How does a small protein hold on to a site that is part exposed strand and part greasy patch? The strand's backbone needs hydrogen-bond partners, while the neighbouring hydrocarbon needs side chains shaped to cover it. Here the site belongs to an OsmC family peroxiredoxin from Chloroflexota, and the binder is a 93-residue minibinder.

Target sequence: MTGTFGGALEARGIPAGDGYLFSESVGELEKDNGTLVIKRVNVKYTLNVSAELQAEKEAAIQRAFDLHPGSCPVYKTVQTSIDISKELEIVET

Starting binder: DDIYRLRFINRGDRVRLWISDADDADDEELLLEASASDLREYIRRVMRIVRRFRMSPATLAFLLGQVLGPDQQATVNDEDGEPTVTVTELRHQ

Backbone model:
Amino acid sequence: MTGTFGGALEARGIPAGDGYLFSESVGELEKDNGTLVIKRVNVKYTLNVSAELQAEKEAAIQRAFDLHPGSCPVYKTVQTSIDISKELEIVET
Amino acid sequence: DDIYRLRFINRGDRVRLWISDADDADDEELLLEASASDLREYIRRVMRIVRRFRMSPATLAFLLGQVLGPDQQATVNDEDGEPTVTVTELRHQ
């Protein structure tokens, strides 16, 4: 998902590489008959962006955040098995 | 002993993976620190972790999805107890 979000941002003119986009994913796994099975994932994004670019591209950032899971093949594969939530924090520089 | 946490941090080009018991989240063990750009090495290390901890195919797909780009897909095969991973490009330019 992080790579897909980064790609969506760059397609809209927002830098995501080189430390602009960070993520922290926390998953909870349950043991089911000796197998560890991931059940829930929360993804927290941090996007560093200039105040000028944020003012210009605020809606584009939000659209990329809202829409990127639908463009992620891995997300689409696992979303029926894993409860995935996401959050975005904007850090203006 | 039946709930575990994986914490995955992506700082652009570097990734780190931690595991803990959910009841003792402050006592995390570092499982992986790797470059996100060296996909083959990342997969090799993740497969070792998945086999050692007996993680489900859905958990493996989640870990692979953390570094895959929007044009990449991973296929997880688990026939005869030997899981394999194939990465394909979804779009040719």

Every structure and every effect on binding here is a computational prediction, not a measurement. The binder's first strand pairs with target residues Ser23 to Lys31, and its second helix lies against target Ile38 and Val41. Each candidate is compared with the parent sequence, the best design so far, and all mutations are in the binder.

Q: What does R7L+M55F do to the starting design?

A: Predicted binding is far weaker. Binder Arg7 had formed a salt bridge with target Glu24 and touched Val26, while binder Met55 lay against target Leu36. Leucine cannot pair with a charge, but the candidate has no reliable modelled position, so the cause stays uncertain.

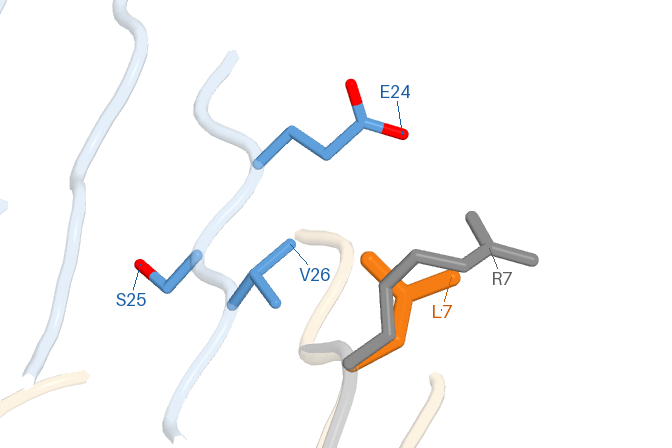
R7L is shown near target Glu24, Ser25 and Val26, with the old side chain gray, the new one orange and the target blue. In every panel, a dashed line is a polar contact in that particular model; a bond that most other predictions lack is treated as absent in the text.

Q: What about N10Q, further along that strand?

A: The ranking is essentially unchanged. Like asparagine, the longer glutamine touches target Thr2 and makes a backbone hydrogen bond with Ser23.

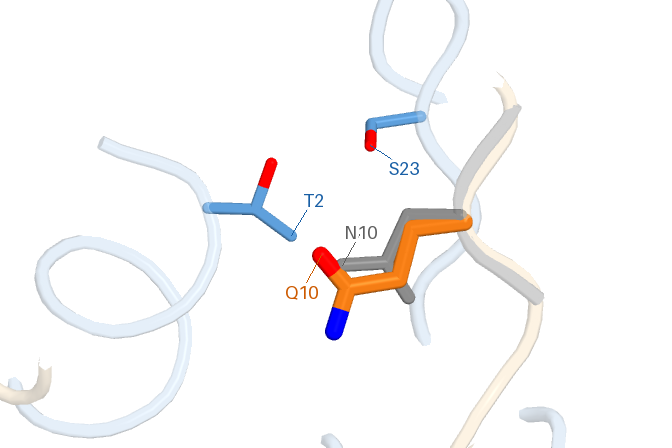
N10Q is shown with target Thr2 and Ser23.

Q: How does Y4D+R54S+S56T fare?

A: It ranks lower. Aspartate keeps the backbone bond to target Leu29 but loses the tyrosine's packing on Leu36. In the binder's loop, Ser54 still bonds to target Leu36, whereas Thr56 does not, and binder Thr59 loses its bond to target Ile38. New packing elsewhere apparently fails to compensate.

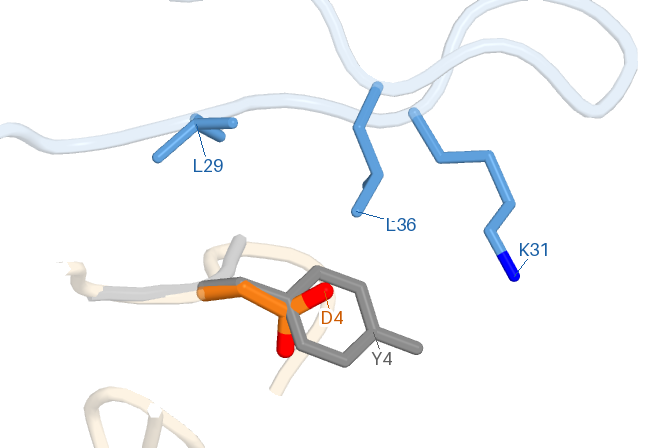
Y4D appears beside target Leu29, Lys31 and Leu36.

Q: What happens with R11W+F62W?

A: Predicted binding is stronger, and this becomes the parent sequence. Binder Trp11 keeps the arginine's contact with target Phe22 and adds packing and a hydrogen bond at Gly19. On the helix, Trp62 covers target Ser25, Ile38 and Val41 as phenylalanine did, with a larger ring. Either could be responsible.

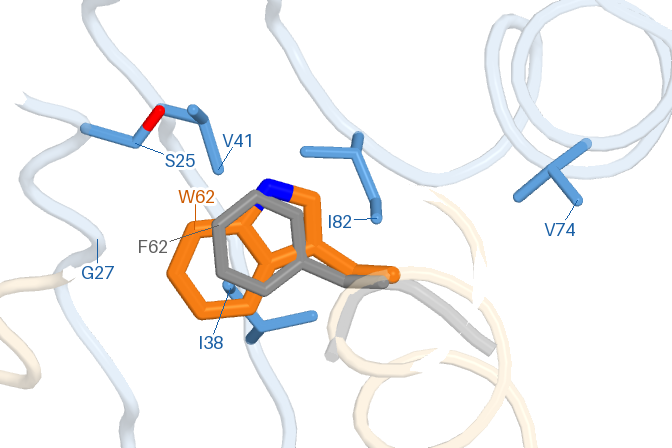
F62W is shown among target Ser25, Gly27, Ile38, Val41, Val74 and Ile82.

Q: Does I9L change anything?

A: Predicted binding holds level. Leucine stays against target Glu24 but gives up isoleucine's contact with Phe22, which therefore seems dispensable.

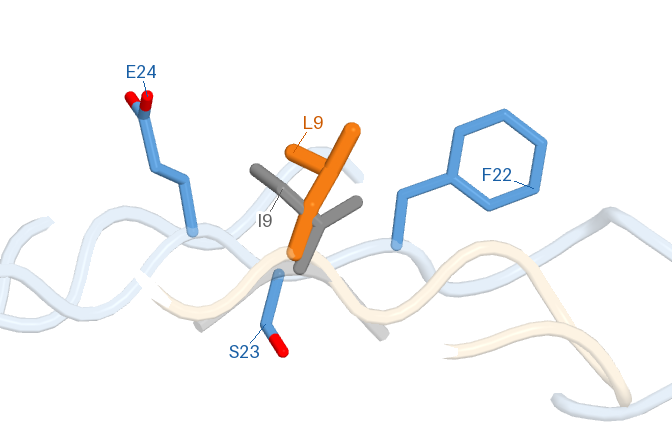
I9L appears with target Phe22, Ser23 and Glu24.

Q: And I3R, near the start of the first strand?

A: It ranks higher and is carried forward. Both side chains only graze target Leu29 and Glu30. A positive charge might suit the nearby glutamate, but the contacts do not explain the gain.

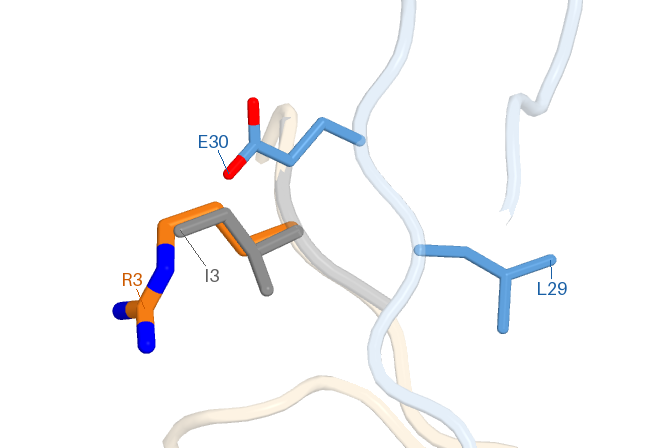
I3R is shown near target Leu29 and Glu30.

Q: Where does R3I+T59V+W62F land?

A: It ranks far lower. Two mutations undo earlier ones, though binder Ile3 now touches target Glu28 and Phe62 keeps the tryptophan's partners. Val59 packs on target Val37 and Ile38 but lacks the hydroxyl with which threonine bonds to the Ile38 backbone. Binder Trp11 also loses target Gly19, so several causes are possible.

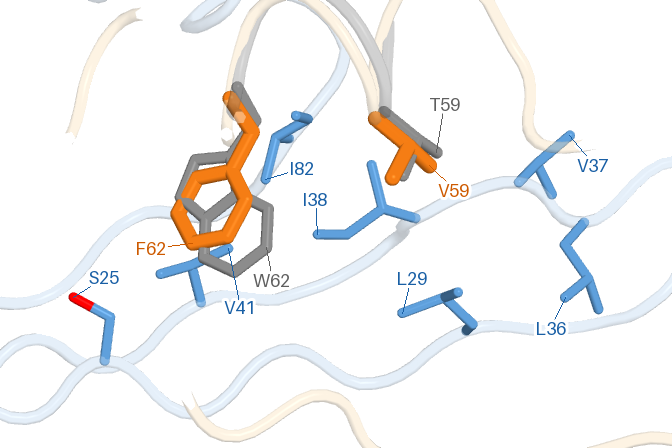
W62F and T59V appear with target Ser25, Leu29, Leu36, Val37, Ile38, Val41 and Ile82.

Q: How about W11R+T59I+W62Y?

A: Predicted binding weakens. Binder Ile59 spreads across target Leu29, Leu36, Val37 and Ile38, and Tyr62 adds a hydrogen bond to target Ser25. Yet the threonine's bond is gone, and Arg11 does not reach target Gly19. Extra packing evidently guarantees nothing.

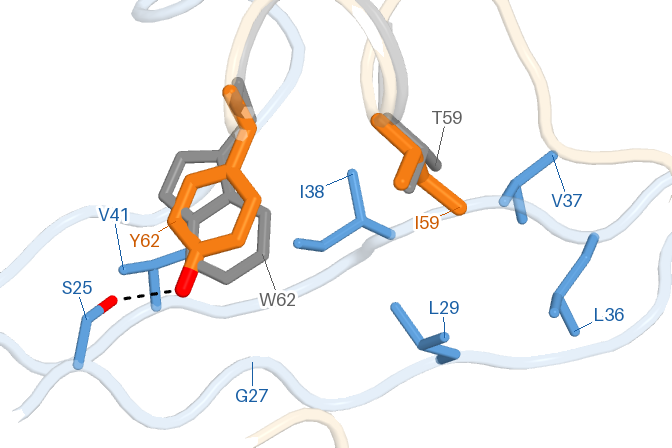
W62Y and T59I are shown with target Ser25, Gly27, Leu29, Leu36, Val37, Ile38 and Val41.

Q: What comes of L32F+A58L?

A: The ranking stays about level. Binder position 32 has no lasting target contact either way. Leu58 packs into target Ile38, Val78, Ser81 and Ile82, a patch alanine scarcely reached, but binder Trp62 and Pro70 lose contact with target Ser25 and Thr4, respectively.

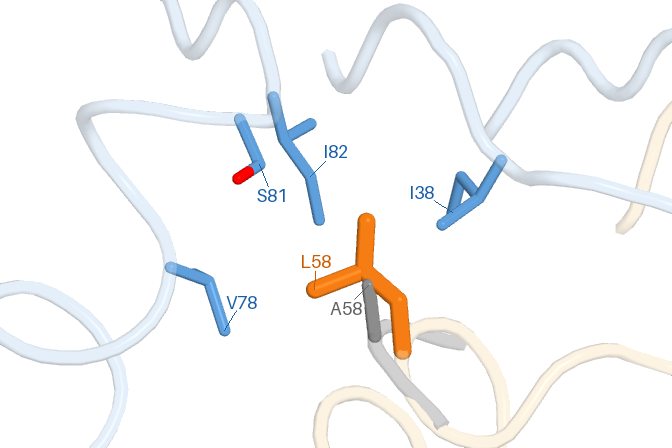
A58L faces target Ile38, Val78, Ser81 and Ile82.

Q: What is the effect of A61P+L68A?

A: Predicted binding is much weaker. Binder Pro61 gains packing on target Val78, but proline lacks the backbone NH a helix needs and may distort it. Ala68 gives up only glancing contacts. Binder Thr59 and Trp11 also lose their bonds to target Ile38 and Gly19.

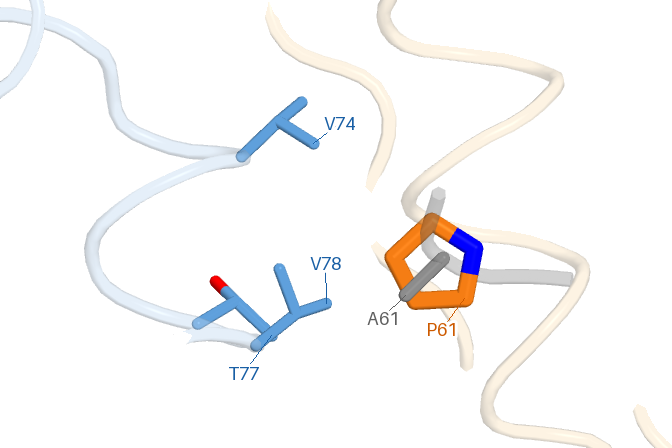
A61P is shown beside target Val74, Thr77 and Val78.

Q: What does W62L+G65W+P70Q do?

A: It ranks about the same. Binder Leu62 trades target Ser25 and Val41 for Val78 and Ile82, while Gln70 moves from target Thr4 to Gly7. Trp65 keeps glycine's backbone bond to target Met1 and adds broad packing, including Val74 and Tyr75. That may offset the missing ring at 62 and binder Thr59's lost hydrogen bond.

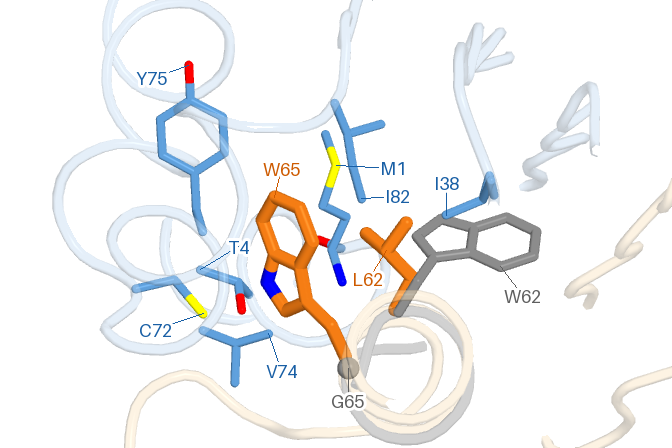
W62L and G65W appear among target Met1, Thr4, Ile38, Cys72, Val74, Tyr75 and Ile82.

Q: And L6A+R54P+L68E?

A: This candidate ranks lower. Binder Ala6 keeps the backbone bond to target Gly27 but is too short to pack on Leu29. Pro54 retains the bond to target Leu36 and loses arginine's bond to Gly34, while Glu68 remains peripheral. Uncovering target Leu29 is one plausible cost.

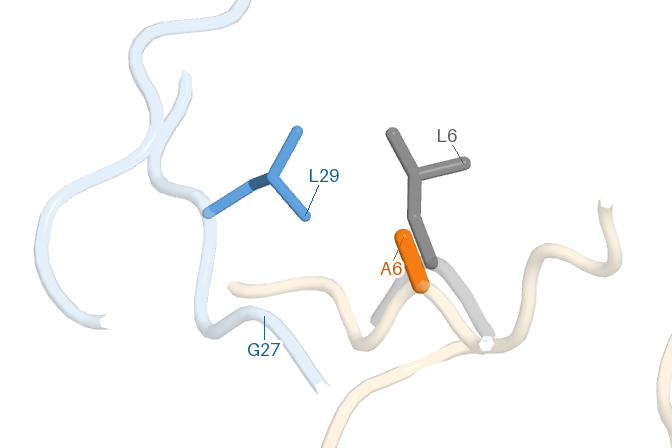
L6A is shown with target Gly27 and Leu29.

Q: How does A58I+W62M+G69S turn out?

A: Predicted binding is far weaker. Binder Ile58 reaches target Val78 and Ile82, and Met62 shifts toward the same pair, leaving Ser25 and Ile38. Neither packs on target Ile38, which may matter. Ser69 loses glycine's faint touch on target Thr4, and several contacts around the end of the binder's first strand disappear.

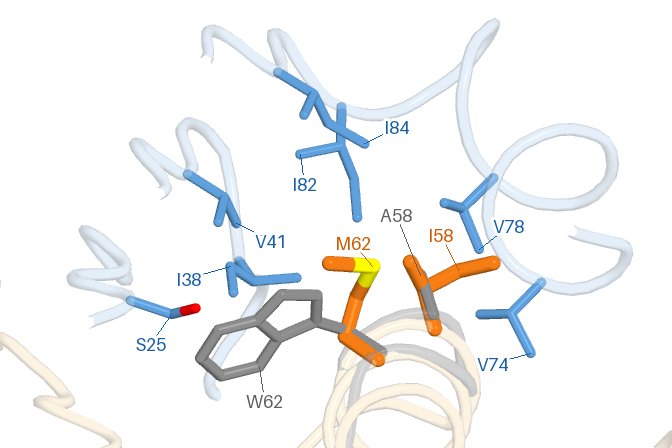
W62M and A58I appear with target Ser25, Ile38, Val41, Val74, Val78, Ile82 and Ile84.

Q: What about A58L+A61L+Q66E?

A: It ranks higher and becomes the parent sequence. Where alanines hardly made contact, binder Leu58 covers target Ile38, Val78, Ser81 and Ile82, and Leu61 meets Val78. Glu66 hydrogen-bonds to target Ser25, which glutamine only brushed in the parent. Binder Gln73 gains bonds to target Pro73 and Thr77, although Trp11 leaves target Gly19. Since A58L with L32F was neutral, Leu58 alone cannot be credited.

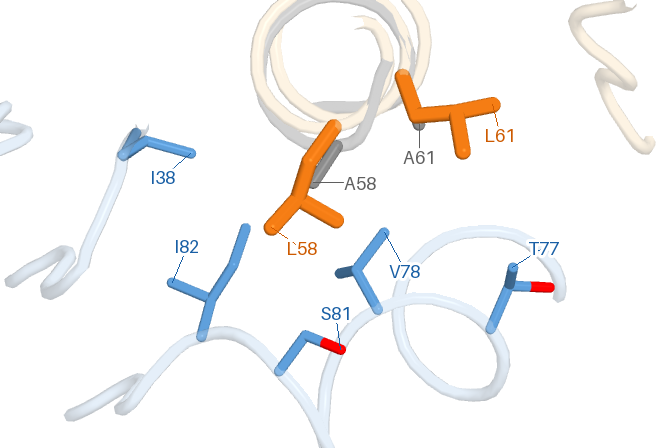
A58L and A61L face target Ile38, Thr77, Val78, Ser81 and Ile82.

Q: What follows from F8L+N10Q?

A: Predicted binding is comparable. Both positions keep their backbone bonds, to target Ser25 and Ser23, and such bonds need no particular side chain. Binder Trp11 regains target Gly19, while Gln73 loses its bond to target Pro73.

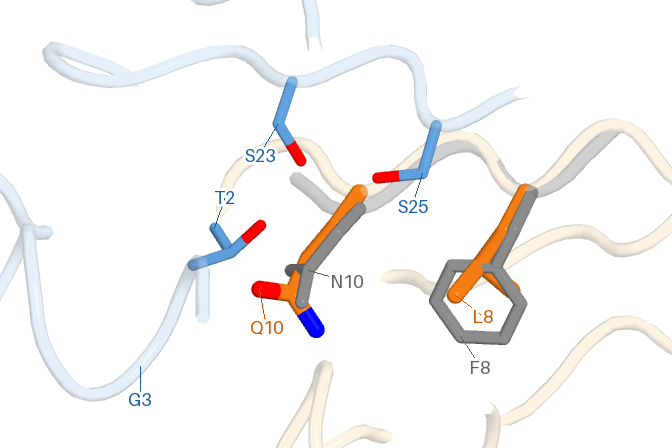
N10Q and F8L are shown with target Thr2, Gly3, Ser23 and Ser25.

Q: And from S56Q+Q73N?

A: The ranking barely moves. Binder Gln56 meets target Leu36 and Val37 as serine did. The shorter Asn73 still packs on target Pro73 but drops the hydrogen bonds to it and Thr77, suggesting that they contribute little.

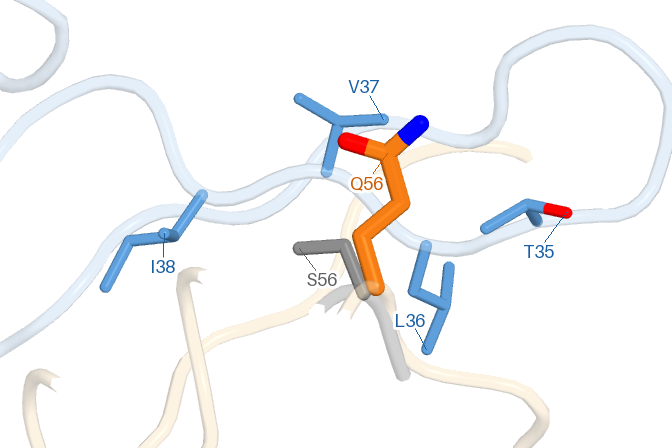
S56Q lies beside target Thr35, Leu36, Val37 and Ile38.

Q: Where does L6S+L58G leave things?

A: Predicted binding is weaker. Binder Ser6 adds a hydrogen bond to target Gly27 but, like alanine, loses Leu29. Gly58 has no side chain to cover the patch around target Val78 and may also loosen the helix. Lost hydrophobic packing at either position could explain the drop.

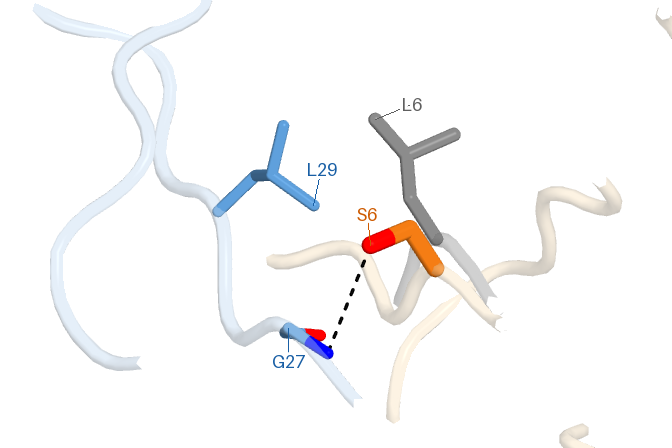
L6S appears with target Gly27 and Leu29.

Q: What does E66V+G69A do?

A: It ranks lower. Valine cannot make glutamate's hydrogen bond to target Ser25 and only skims Thr2. Binder Ala69 loses glycine's light contacts with target Thr4 and Pro73, and that loop may need glycine's flexibility. The two effects cannot be separated.

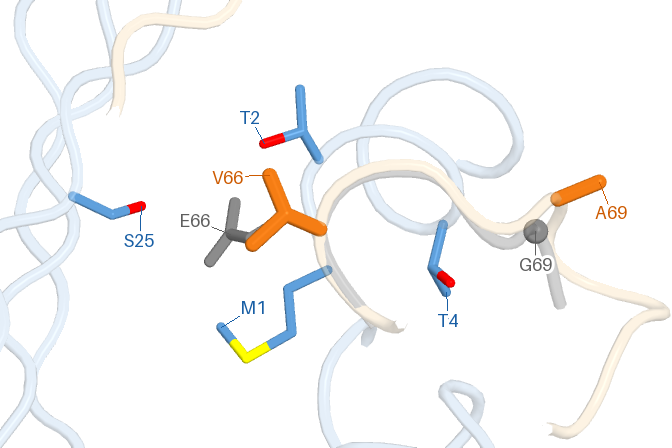
E66V and G69A are shown near target Met1, Thr2, Thr4 and Ser25.

Q: How does F8L+I9V+N10Q compare?

A: Predicted binding is much the same. The backbone bonds to target Ser25 and Ser23 persist, and binder Val9 touches target Phe22 as well as Glu24. This stretch seems tolerant of conservative swaps.

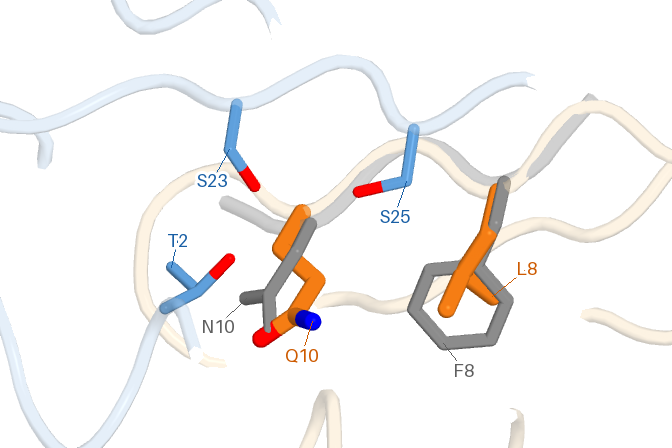
N10Q and F8L appear beside target Thr2, Ser23 and Ser25.

The best design overall carries I3R+R11W+A58L+A61L+F62W+Q66E. It ranks far higher than the start, and its interface is predicted with confidence.

Final binder: DDRYRLRFINWGDRVRLWISDADDADDEELLLEASASDLREYIRRVMRIVRRFRMSPLTLLWLLGEVLGPDQQATVNDEDGEPTVTVTELRHQ

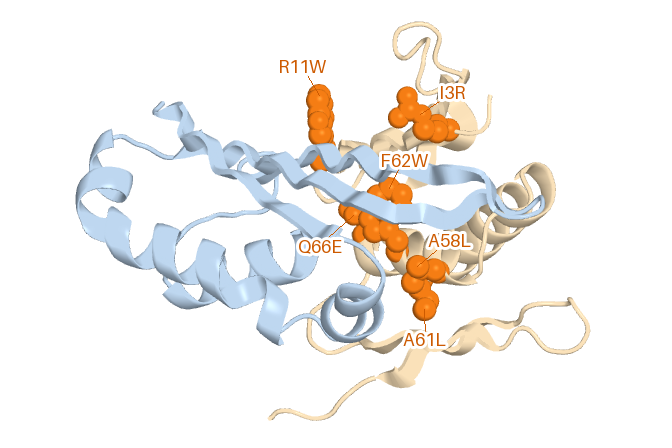
The whole final complex shows the target in pale blue, the binder in pale orange and the side chains that differ from the start as orange spheres.

The predictions favor a binder that pairs its first strand with target Ser23 to Lys31 and anchors a loop on target Leu36. Along that strand, they favor Tyr4 and Leu6 covering target Leu36 and Leu29, Arg7 pairing with target Glu24, and Trp11 against target Phe22. Arg3 helps for unclear reasons, and positions 8 to 10 accept similar side chains.

On the binder's helix, they favor leucines at 58 and 61 and tryptophan at 62 over the target's Ile38, Val41, Val78 and Ile82 patch, although Leu62 is tolerated in a candidate with Trp65. Polar partners belong at the rim: binder Thr59 for the target's Ile38 backbone and Glu66 for target Ser25.

They disfavor shrinking the binder's hydrophobic anchors, making positions 7, 59 or 66 nonpolar, putting proline in the helix, and replacing Gly69. These warnings all come from combined mutations, so each is an inference about a single position.